# A nanobody interface on an HMA domain

The surface covered by the binder runs from a loop on the target, along the start of a helix, to a neighbouring strand and the turn that follows it. The target is an HMA domain-containing protein from Alphaproteobacteria, and the binder is a nanobody (VHH).

Target sequence: MKKFKNAILMTTLLIGLSLTSNMAFANTPSQALVTVNGLVCDFCARALDKVFTKQEAVEDIDVNLDTKLITIDFKPEQSLEEEKIKELITDSGYDVVDVEFKE

Starting nanobody: QVQLVESGGGLVQVGGSLRLSCVVSGSISDDYDIGWYRQAPGKRREMVADITSDGIPDYAGSVKGRFTISRDNAKKTSYLQMNNVKPEDTGVYYCRLVGYNIYWGQGTQVTVSS

Modelled complex:
């Protein structure tokens, strides 16, 4: 009686863990479009360029602070997570308003 | 308004030399990095060389030892000296400036012929 109870609980736990995995890997985006806000230019495009071009997944970055748009192009079948993009941008002195991923 | 104008492109024989210039116009301080990218037919645009505001160069592995980047802040000009050119150096060469924004020039064609 105890052995069957423990086995059922272990099986149920494993099934529950499997149900929520990995809807995020269905498509690999080719770009992230980041809208930023606020800026006094101690950190201008140079800081962003240095930080993002060191990322293995990044092919190129474009920065236009007049339109407040940062465009990040990824290498084939690579990307950065939204939270990583936000971290790198906020550490560079910008407020992130929006992140949009494109195919 | 910052503008970048490349010049010096053209036809060059394999093993030859060519010098590209990028003139920066507009109201801008010298606190920027500037470099050269190229796009070959059917390929993505790639970094060739970059030089920091402090004059520290960096090169793509494919051009190291053959190309030299320099800058003259008084003339607001970056130079790319291309020596011992190869067929794979053919492409459109773009000047890229990283200052307040990232700025691109219109490009200049380099064609390496045998």
């Amino acid at each position: 009686m105890k052995k069957f109870k423990n086995a059922i609980l272990m099986t149920t736990l494993l099934i529950g863990l499997s149900l929520t995995s990995n809807m995020a890997f269905a498509n690999t985006p080719s770009q992230a479009l980041v809208t930023v806000n606020g800026l006094v230019c101690d950190f201008c495009a140079r800081a962003l360029d240095k930080v993002f071009t060191k990322q293995e997944a990044v092919e190129d970055i474009d920065v236009n602070l007049d339109t407040k748009l940062i465009t990040i192009d990824f290498k084939p079948e690579q990307s950065l997570e939204e939270e990583k993009i936000k971290e790198l941008i906020t550490d560079s002195g910008y407020d992130v308003v929006d992140v949009e991923f494109k195919e | 308004q910052v503008q970048l104008v490349e010049s010096g492109g053209g036809l060059v024989q394999v093993g030859g030399s060519l010098r590209l210039s990028c003139v920066v116009s507009g109201s801008i301080s010298d606190d920027y990095d500037i470099g050269w990218y190229r796009q070959a037919p059917g390929k993505r645009r790639e970094m060739v060389a970059d030089i920091t505001s402090d004059g520290i160069p960096d090169y793509a592995g494919s051009v190291k030892g053959r190309f030299t980047i320099s800058r003259d802040n008084a003339k607001k000009t970056s130079y790319l000296q291309m020596n011992n050119v190869k067929p794979e150096d053919t492409g459109v060469y773009y000047c890229r400036l990283v200052g307040y924004n990232i700025y691109w020039g219109q490009g200049t064609q380099v064609t390496v012929s045998s």

Residues are numbered sequentially along each chain, without an antibody numbering scheme. All structures and effects described here are computed, and none has been confirmed by experiment.

On the target, the loop comprises V40 to F43, the helix presents C44, A45, R46 and D49, the strand runs from E59 to N64, and the turn holds L65 and D66. In the starting model, the binder's CDR1 and CDR2 meet target R46, while CDR3 lies across the helix and along the strand. Each variant carries one change and is compared with the reference, the best design up to that point.

## The helix and its flanks

R96P, in the binder's CDR3, is classed as affinity-reducing in the prediction. Binder R96 forms salt bridges with target D49 and D60 and a hydrogen bond to the backbone of target I61, linking helix and strand. Proline makes no stable contact with the target, and the nanobody adopts a different pose. The lost charge is a likely cause, although proline's restriction of the backbone may also contribute. The starting design remains the reference.

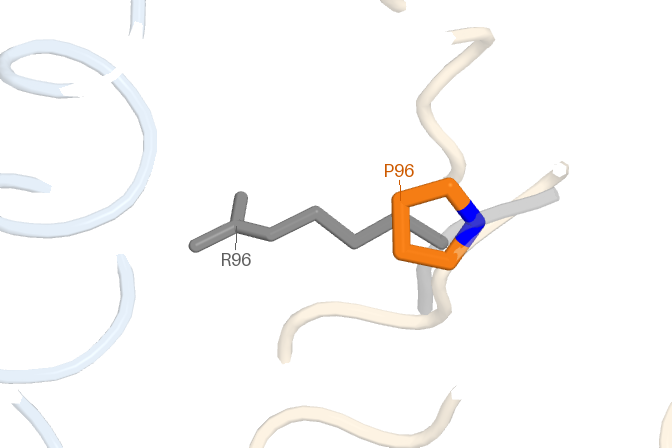
R96P, with the old binder laid onto the new pose, the old side chain gray and the new one orange; target residues, blue in these close-ups, are too distant here to be drawn. These views use one predicted model apiece and draw its polar contacts as dashes; the text goes by what most predictions agree on, which may be fewer bonds.

D31R, in CDR1, moves predicted binding upward. The aspartate engages target R46 through a salt bridge and a backbone hydrogen bond, whereas the arginine bridges to target D42 and rests against F43. Binder D33 and S53 also come to lie against F43, and binder Y100 gains a backbone hydrogen bond with D42. Two other links disappear, from binder S53 to target R46 and from binder R96 to target D60. Closer engagement of the target loop, especially its aromatic ring, appears to outweigh these losses. D31R is carried forward.

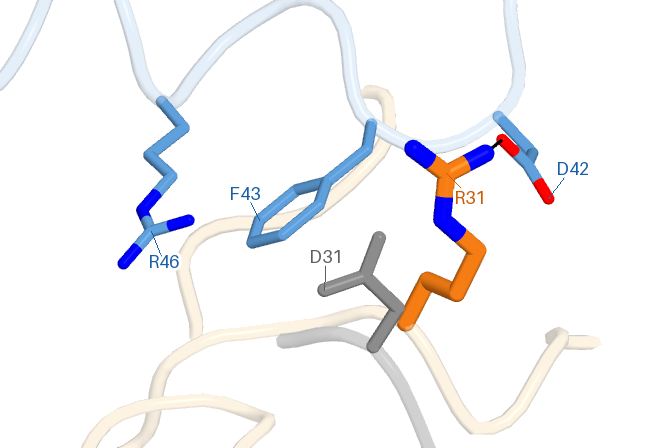
The D31R change beside target D42, F43 and R46.

## CDR3 between the target loop and turn

N101T is flagged by a steep fall in computed affinity. Binder N101 lies against target V63 and N64 and hydrogen bonds to both the L65 backbone and D66. Threonine bonds instead to the backbone of V63 and N64. Its shorter, branched side chain seems unable to reach the turn as the asparagine amide does, and the change is discarded.

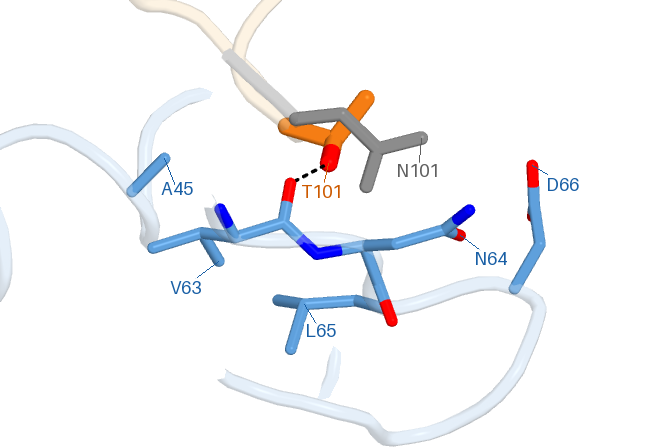
The N101T change with target A45, V63, N64, L65 and D66.

Y100R is a predicted improvement over the reference. The tyrosine contacts target V40, C41, D42 and L65. Arginine retains V40 and D42, including the backbone hydrogen bond with D42, and trades the other two contacts for a salt bridge with target D66. Elsewhere, binder I102 gains contact with target D49, binder N101 loses contact with target V63, and binder R31 no longer bridges to D42. A long, cationic side chain plausibly suits a site flanked by two aspartates. The reference now carries D31R and Y100R.

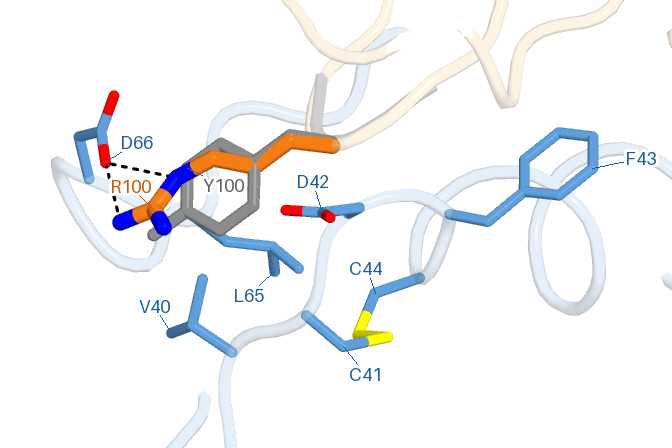
The Y100R change among target V40, C41, D42, F43, C44, L65 and D66.

G99I is a large loss for modelled binding. Binder G99 makes backbone hydrogen bonds with target C44 and A45, and isoleucine preserves both. Binder R100 gains contact with target L65, while binder S29 parts from target D42 and binder I102 from target D49. These small shifts do not explain so large an effect. A branched side chain may strain a backbone that sits close to the helix, and glycine is retained.

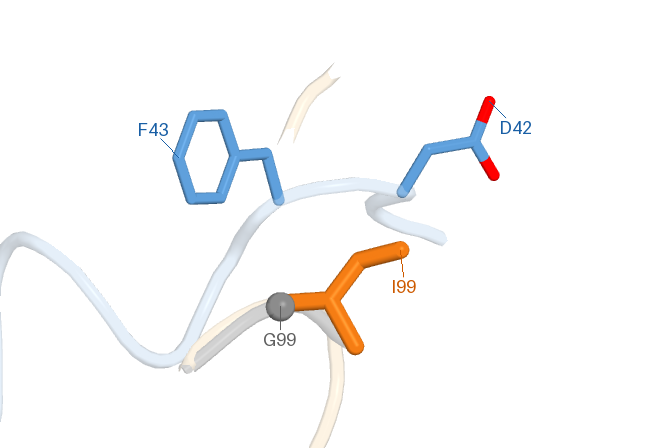
The G99I change near target D42 and F43.

Following V98W, the nanobody is expected to bind the target more tightly. Valine lies against target A45, R46 and D49. Tryptophan gives up A45, keeps the other two and adds a hydrogen bond to D49. Binder D50 in CDR2 also gains a salt bridge with target R46. In exchange, binder R45 loses a salt bridge with target D60, and binder S53 and I102 lose contact with target F43 and D49, respectively. The indole probably fits this charged helix face because it offers both a broad surface and a hydrogen bond donor. V98W joins the reference.

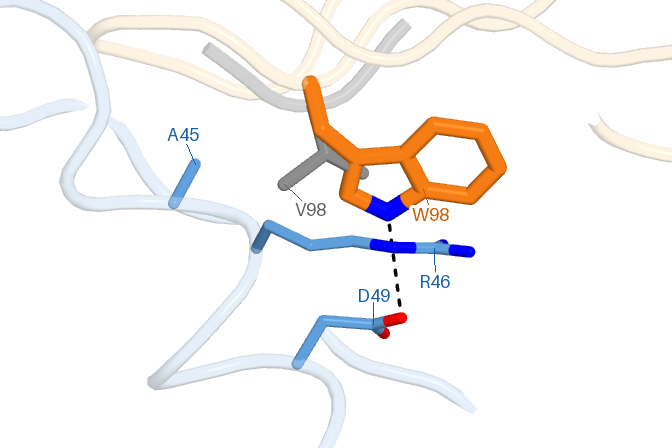
The V98W change against target A45, R46 and D49.

N101E is classed as strongly affinity-reducing in the model. Glutamate still touches target N64 but makes neither of the asparagine's hydrogen bonds to the L65 backbone and D66. Binder G99 also loses its bond with target C44, and binder S29 its contact with target D42. A carboxylate cannot donate hydrogen bonds as an amide does, and its charge is probably unwelcome near D66. The reference is unchanged.

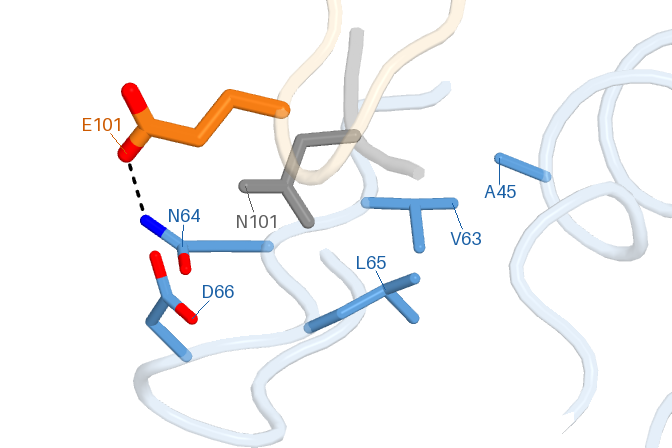
The N101E change with target A45, V63, N64, L65 and D66.

G99W sends predicted binding downward. The backbone hydrogen bonds to target C44 and A45 are lost, and the tryptophan only grazes D42 and A45. Binder R100 leaves target V40, binder S29 leaves target D42, and framework R44 of the binder comes up against the like charge of target K75. Both replacements suggest that position 99 has little room for a side chain, although the contacts do not show why tryptophan costs less than isoleucine. Glycine stays.

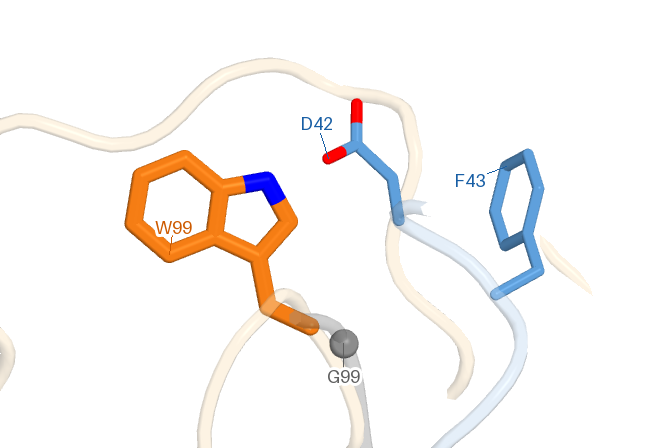
The G99W change near target D42 and F43.

N101Y is flagged by a sharp drop in predicted affinity. Tyrosine keeps the contact with target N64 and a hydrogen bond to D66, but lacks the bond to the L65 backbone. Farther away, binder D33 loses its contact with target F43 and its salt bridge with R46, and binder S29 leaves target D42. New contacts from binder D50 to target R46 and K50, and from binder R44 to target K75, do not compensate. All three replacements of N101 lose the L65 bond, which suggests that the amide's exact reach matters. Asparagine is kept.

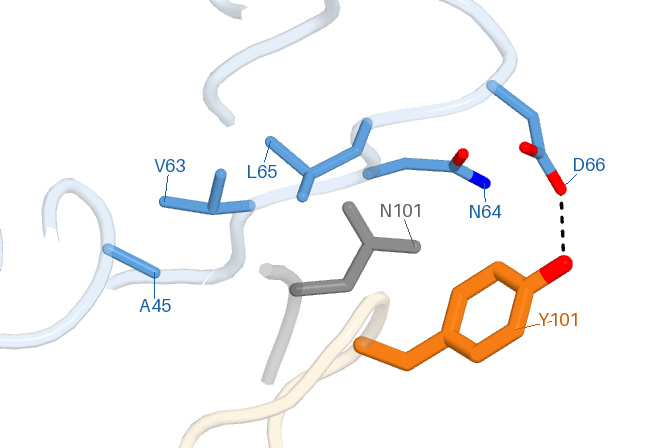
The N101Y change with target A45, V63, N64, L65 and D66.

## CDR1 and the strand edge

R31K shows no real departure from the reference in computed binding. By this stage, binder R31 simply rests on target F43, and lysine does the same. Both have a long aliphatic stem that can lie against a ring, so the guanidinium group appears dispensable. The reference keeps arginine.

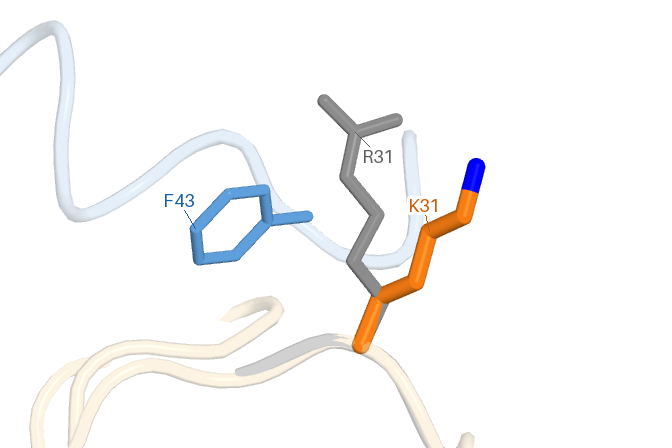
The R31K change beside target F43.

I102R, in CDR3, is a major loss for predicted binding. Binder I102 lies along target I61, D62 and V63 and forms a backbone hydrogen bond with V63. With arginine, the model finds no reliable placement for the nanobody, so no new contacts can be described. The position probably needs a nonpolar side chain against the strand's isoleucine and valine, despite the acidic residues nearby. The change is rejected.

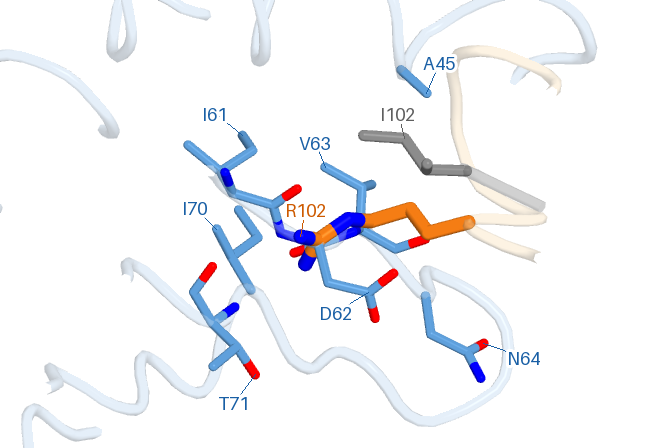
The I102R variant laid onto the earlier design's pose, with target A45, I61, D62, V63, N64, I70 and T71.

Following Y32G, in CDR1, the nanobody is expected to bind less tightly. Tyrosine and glycine alike make only marginal contact with target F43, so the direct contacts offer no explanation. However, binder S29 loses contact with target D42, binder D33 loses contact with target F43, and binder G99 loses its bond with target C44. The tyrosine may support the shape of the binder's loops, which a flexible glycine would loosen. Y32 is retained.

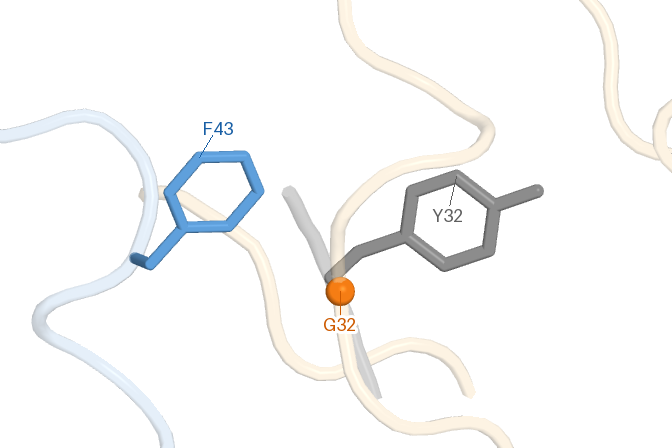
The Y32G change near target F43.

S29P, also in CDR1, is classed as affinity-neutral in the prediction. Serine lies against target D42, whereas proline only brushes it. This contact therefore seems to contribute little, and its disappearance in several earlier variants is unlikely to be the main reason for their results. The reference keeps serine.

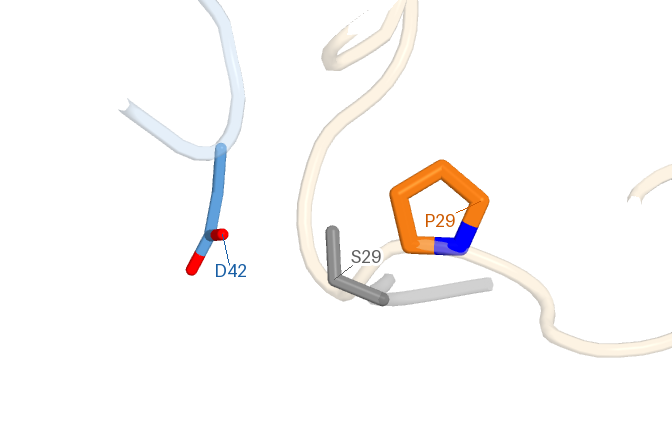
The S29P change near target D42.

D33L takes modelled binding steeply downward. Binder D33 contacts target F43 and R46 and forms a salt bridge with R46. The leucine variant yields no dependable pose. Leucine has a broadly similar branched shape but no charge, which suggests that packing alone cannot hold this site. The change is not adopted.

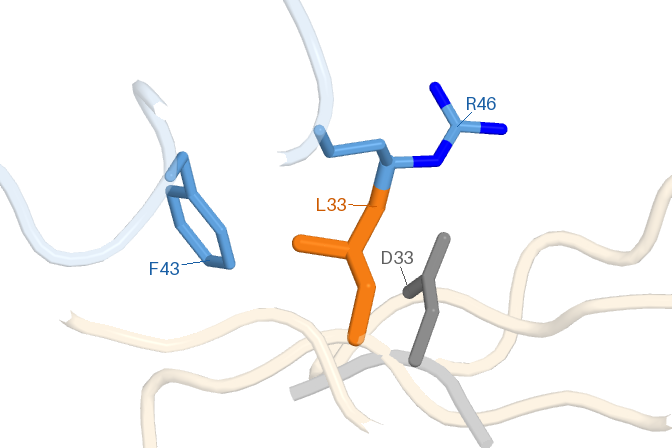
The D33L change with target F43 and R46.

D33R is flagged by a large decrease in computed affinity. The arginine still touches target R46, but the contact with F43 is gone and two positive charges now sit where there was a salt bridge. Repulsion probably adds to the cost of losing the ion pair, and aspartate stays.

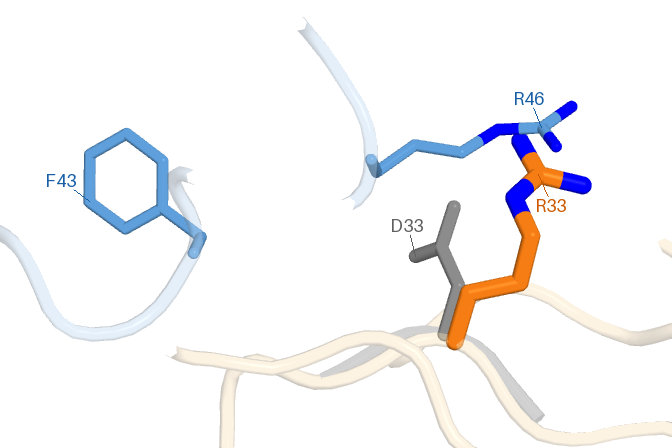
The D33R change with target F43 and R46.

D33N marks a pronounced predicted decline from the reference. Asparagine leaves target F43 and R46 to hydrogen bond with D42, and the pose shifts. Binder I56 now meets target F43 and R46, while binder D54 approaches the like charge of target D42. Binder W98 loses its hold on target D49, and binder S29 its contact with D42. Because asparagine nearly matches aspartate in size, this is the clearest indication that position 33 needs its negative charge. The reference stands.

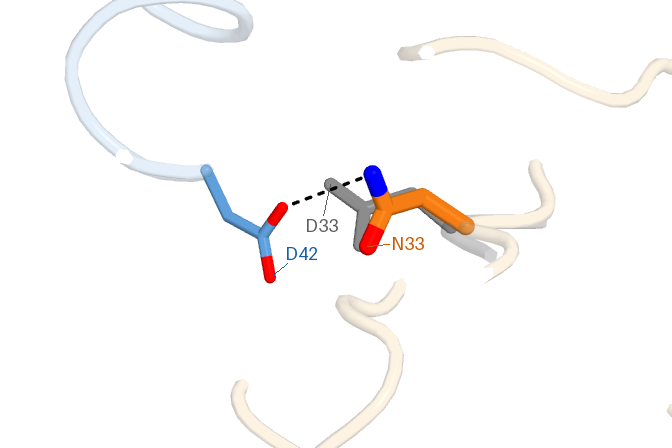
D33N with the old binder laid onto the new pose, beside target D42.

I102K is a severe loss for predicted binding. As with arginine, no trustworthy pose emerges to replace the isoleucine's fit along target I61, D62 and V63. Both results suggest that a long cationic side chain is poorly accommodated at this strand edge, although neither shows what other nonpolar residues would do. Isoleucine is kept.

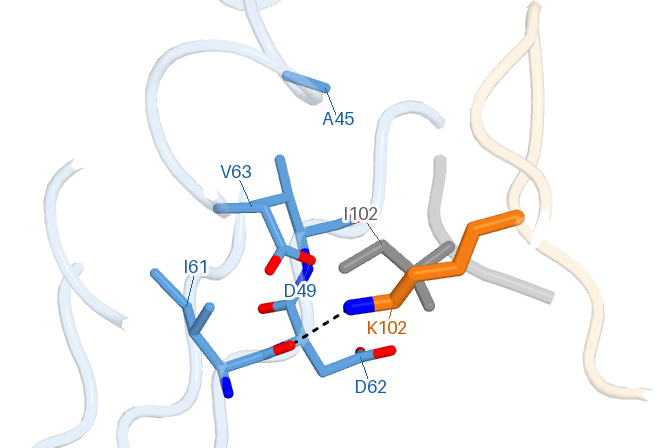
The I102K change with target A45, D49, I61, D62 and V63.

Following R31L, the nanobody is expected to bind about as tightly as the reference. Leucine rests on target F43 just as arginine and lysine do. In this background, position 31 appears to supply nonpolar surface for the ring, with no need for a positive charge. Arginine remains in place.

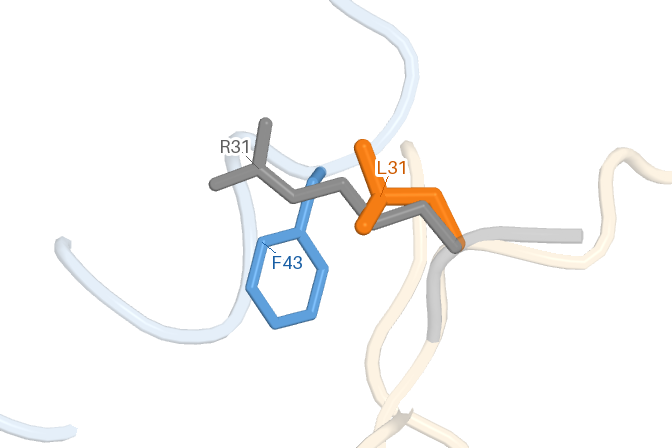
The R31L change beside target F43.

## The assembled interface

The best design combines D31R, Y100R and V98W. Its predicted binding is far better than that of the starting nanobody, and its interface is modelled with confidence.

Final nanobody: QVQLVESGGGLVQVGGSLRLSCVVSGSISDRYDIGWYRQAPGKRREMVADITSDGIPDYAGSVKGRFTISRDNAKKTSYLQMNNVKPEDTGVYYCRLWGRNIYWGQGTQVTVSS

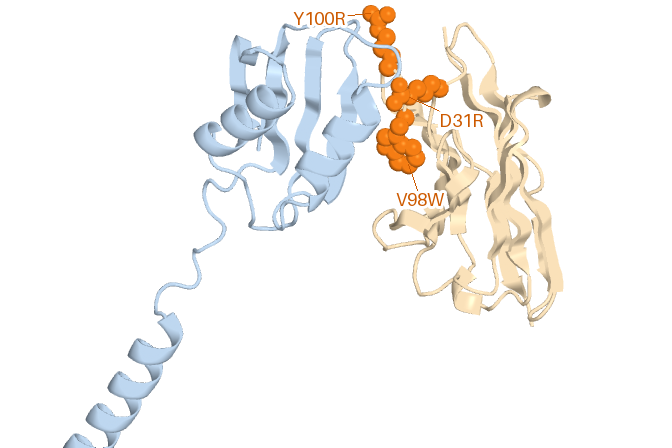
The whole final complex, with the target pale blue, the binder pale orange and the side chains that differ from the start shown as orange spheres.

The predictions favor a binder that grips this target through a continuous stretch of CDR3. Binder R96 pairs with target D49 and D60, and W98 covers target R46 and hydrogen bonds to D49. G99 lets the backbone meet target C44 and A45, while R100 spans the target loop and D66. N101 supplies an amide for the target's L65 backbone and D66, and I102 lays a nonpolar side chain along target I61 to V63.

In CDR1, the predictions favor aspartate at position 33 opposite target R46, which binder D50 also engages, and tyrosine at position 32 as a probable support. Position 31 accepts arginine, lysine or leucine against target F43, and position 29 tolerates proline. The changes to avoid in the binder are proline at 96, bulk at 99, replacement of the amide at 101, positive charge at 102, glycine at 32 and loss of the negative charge at 33.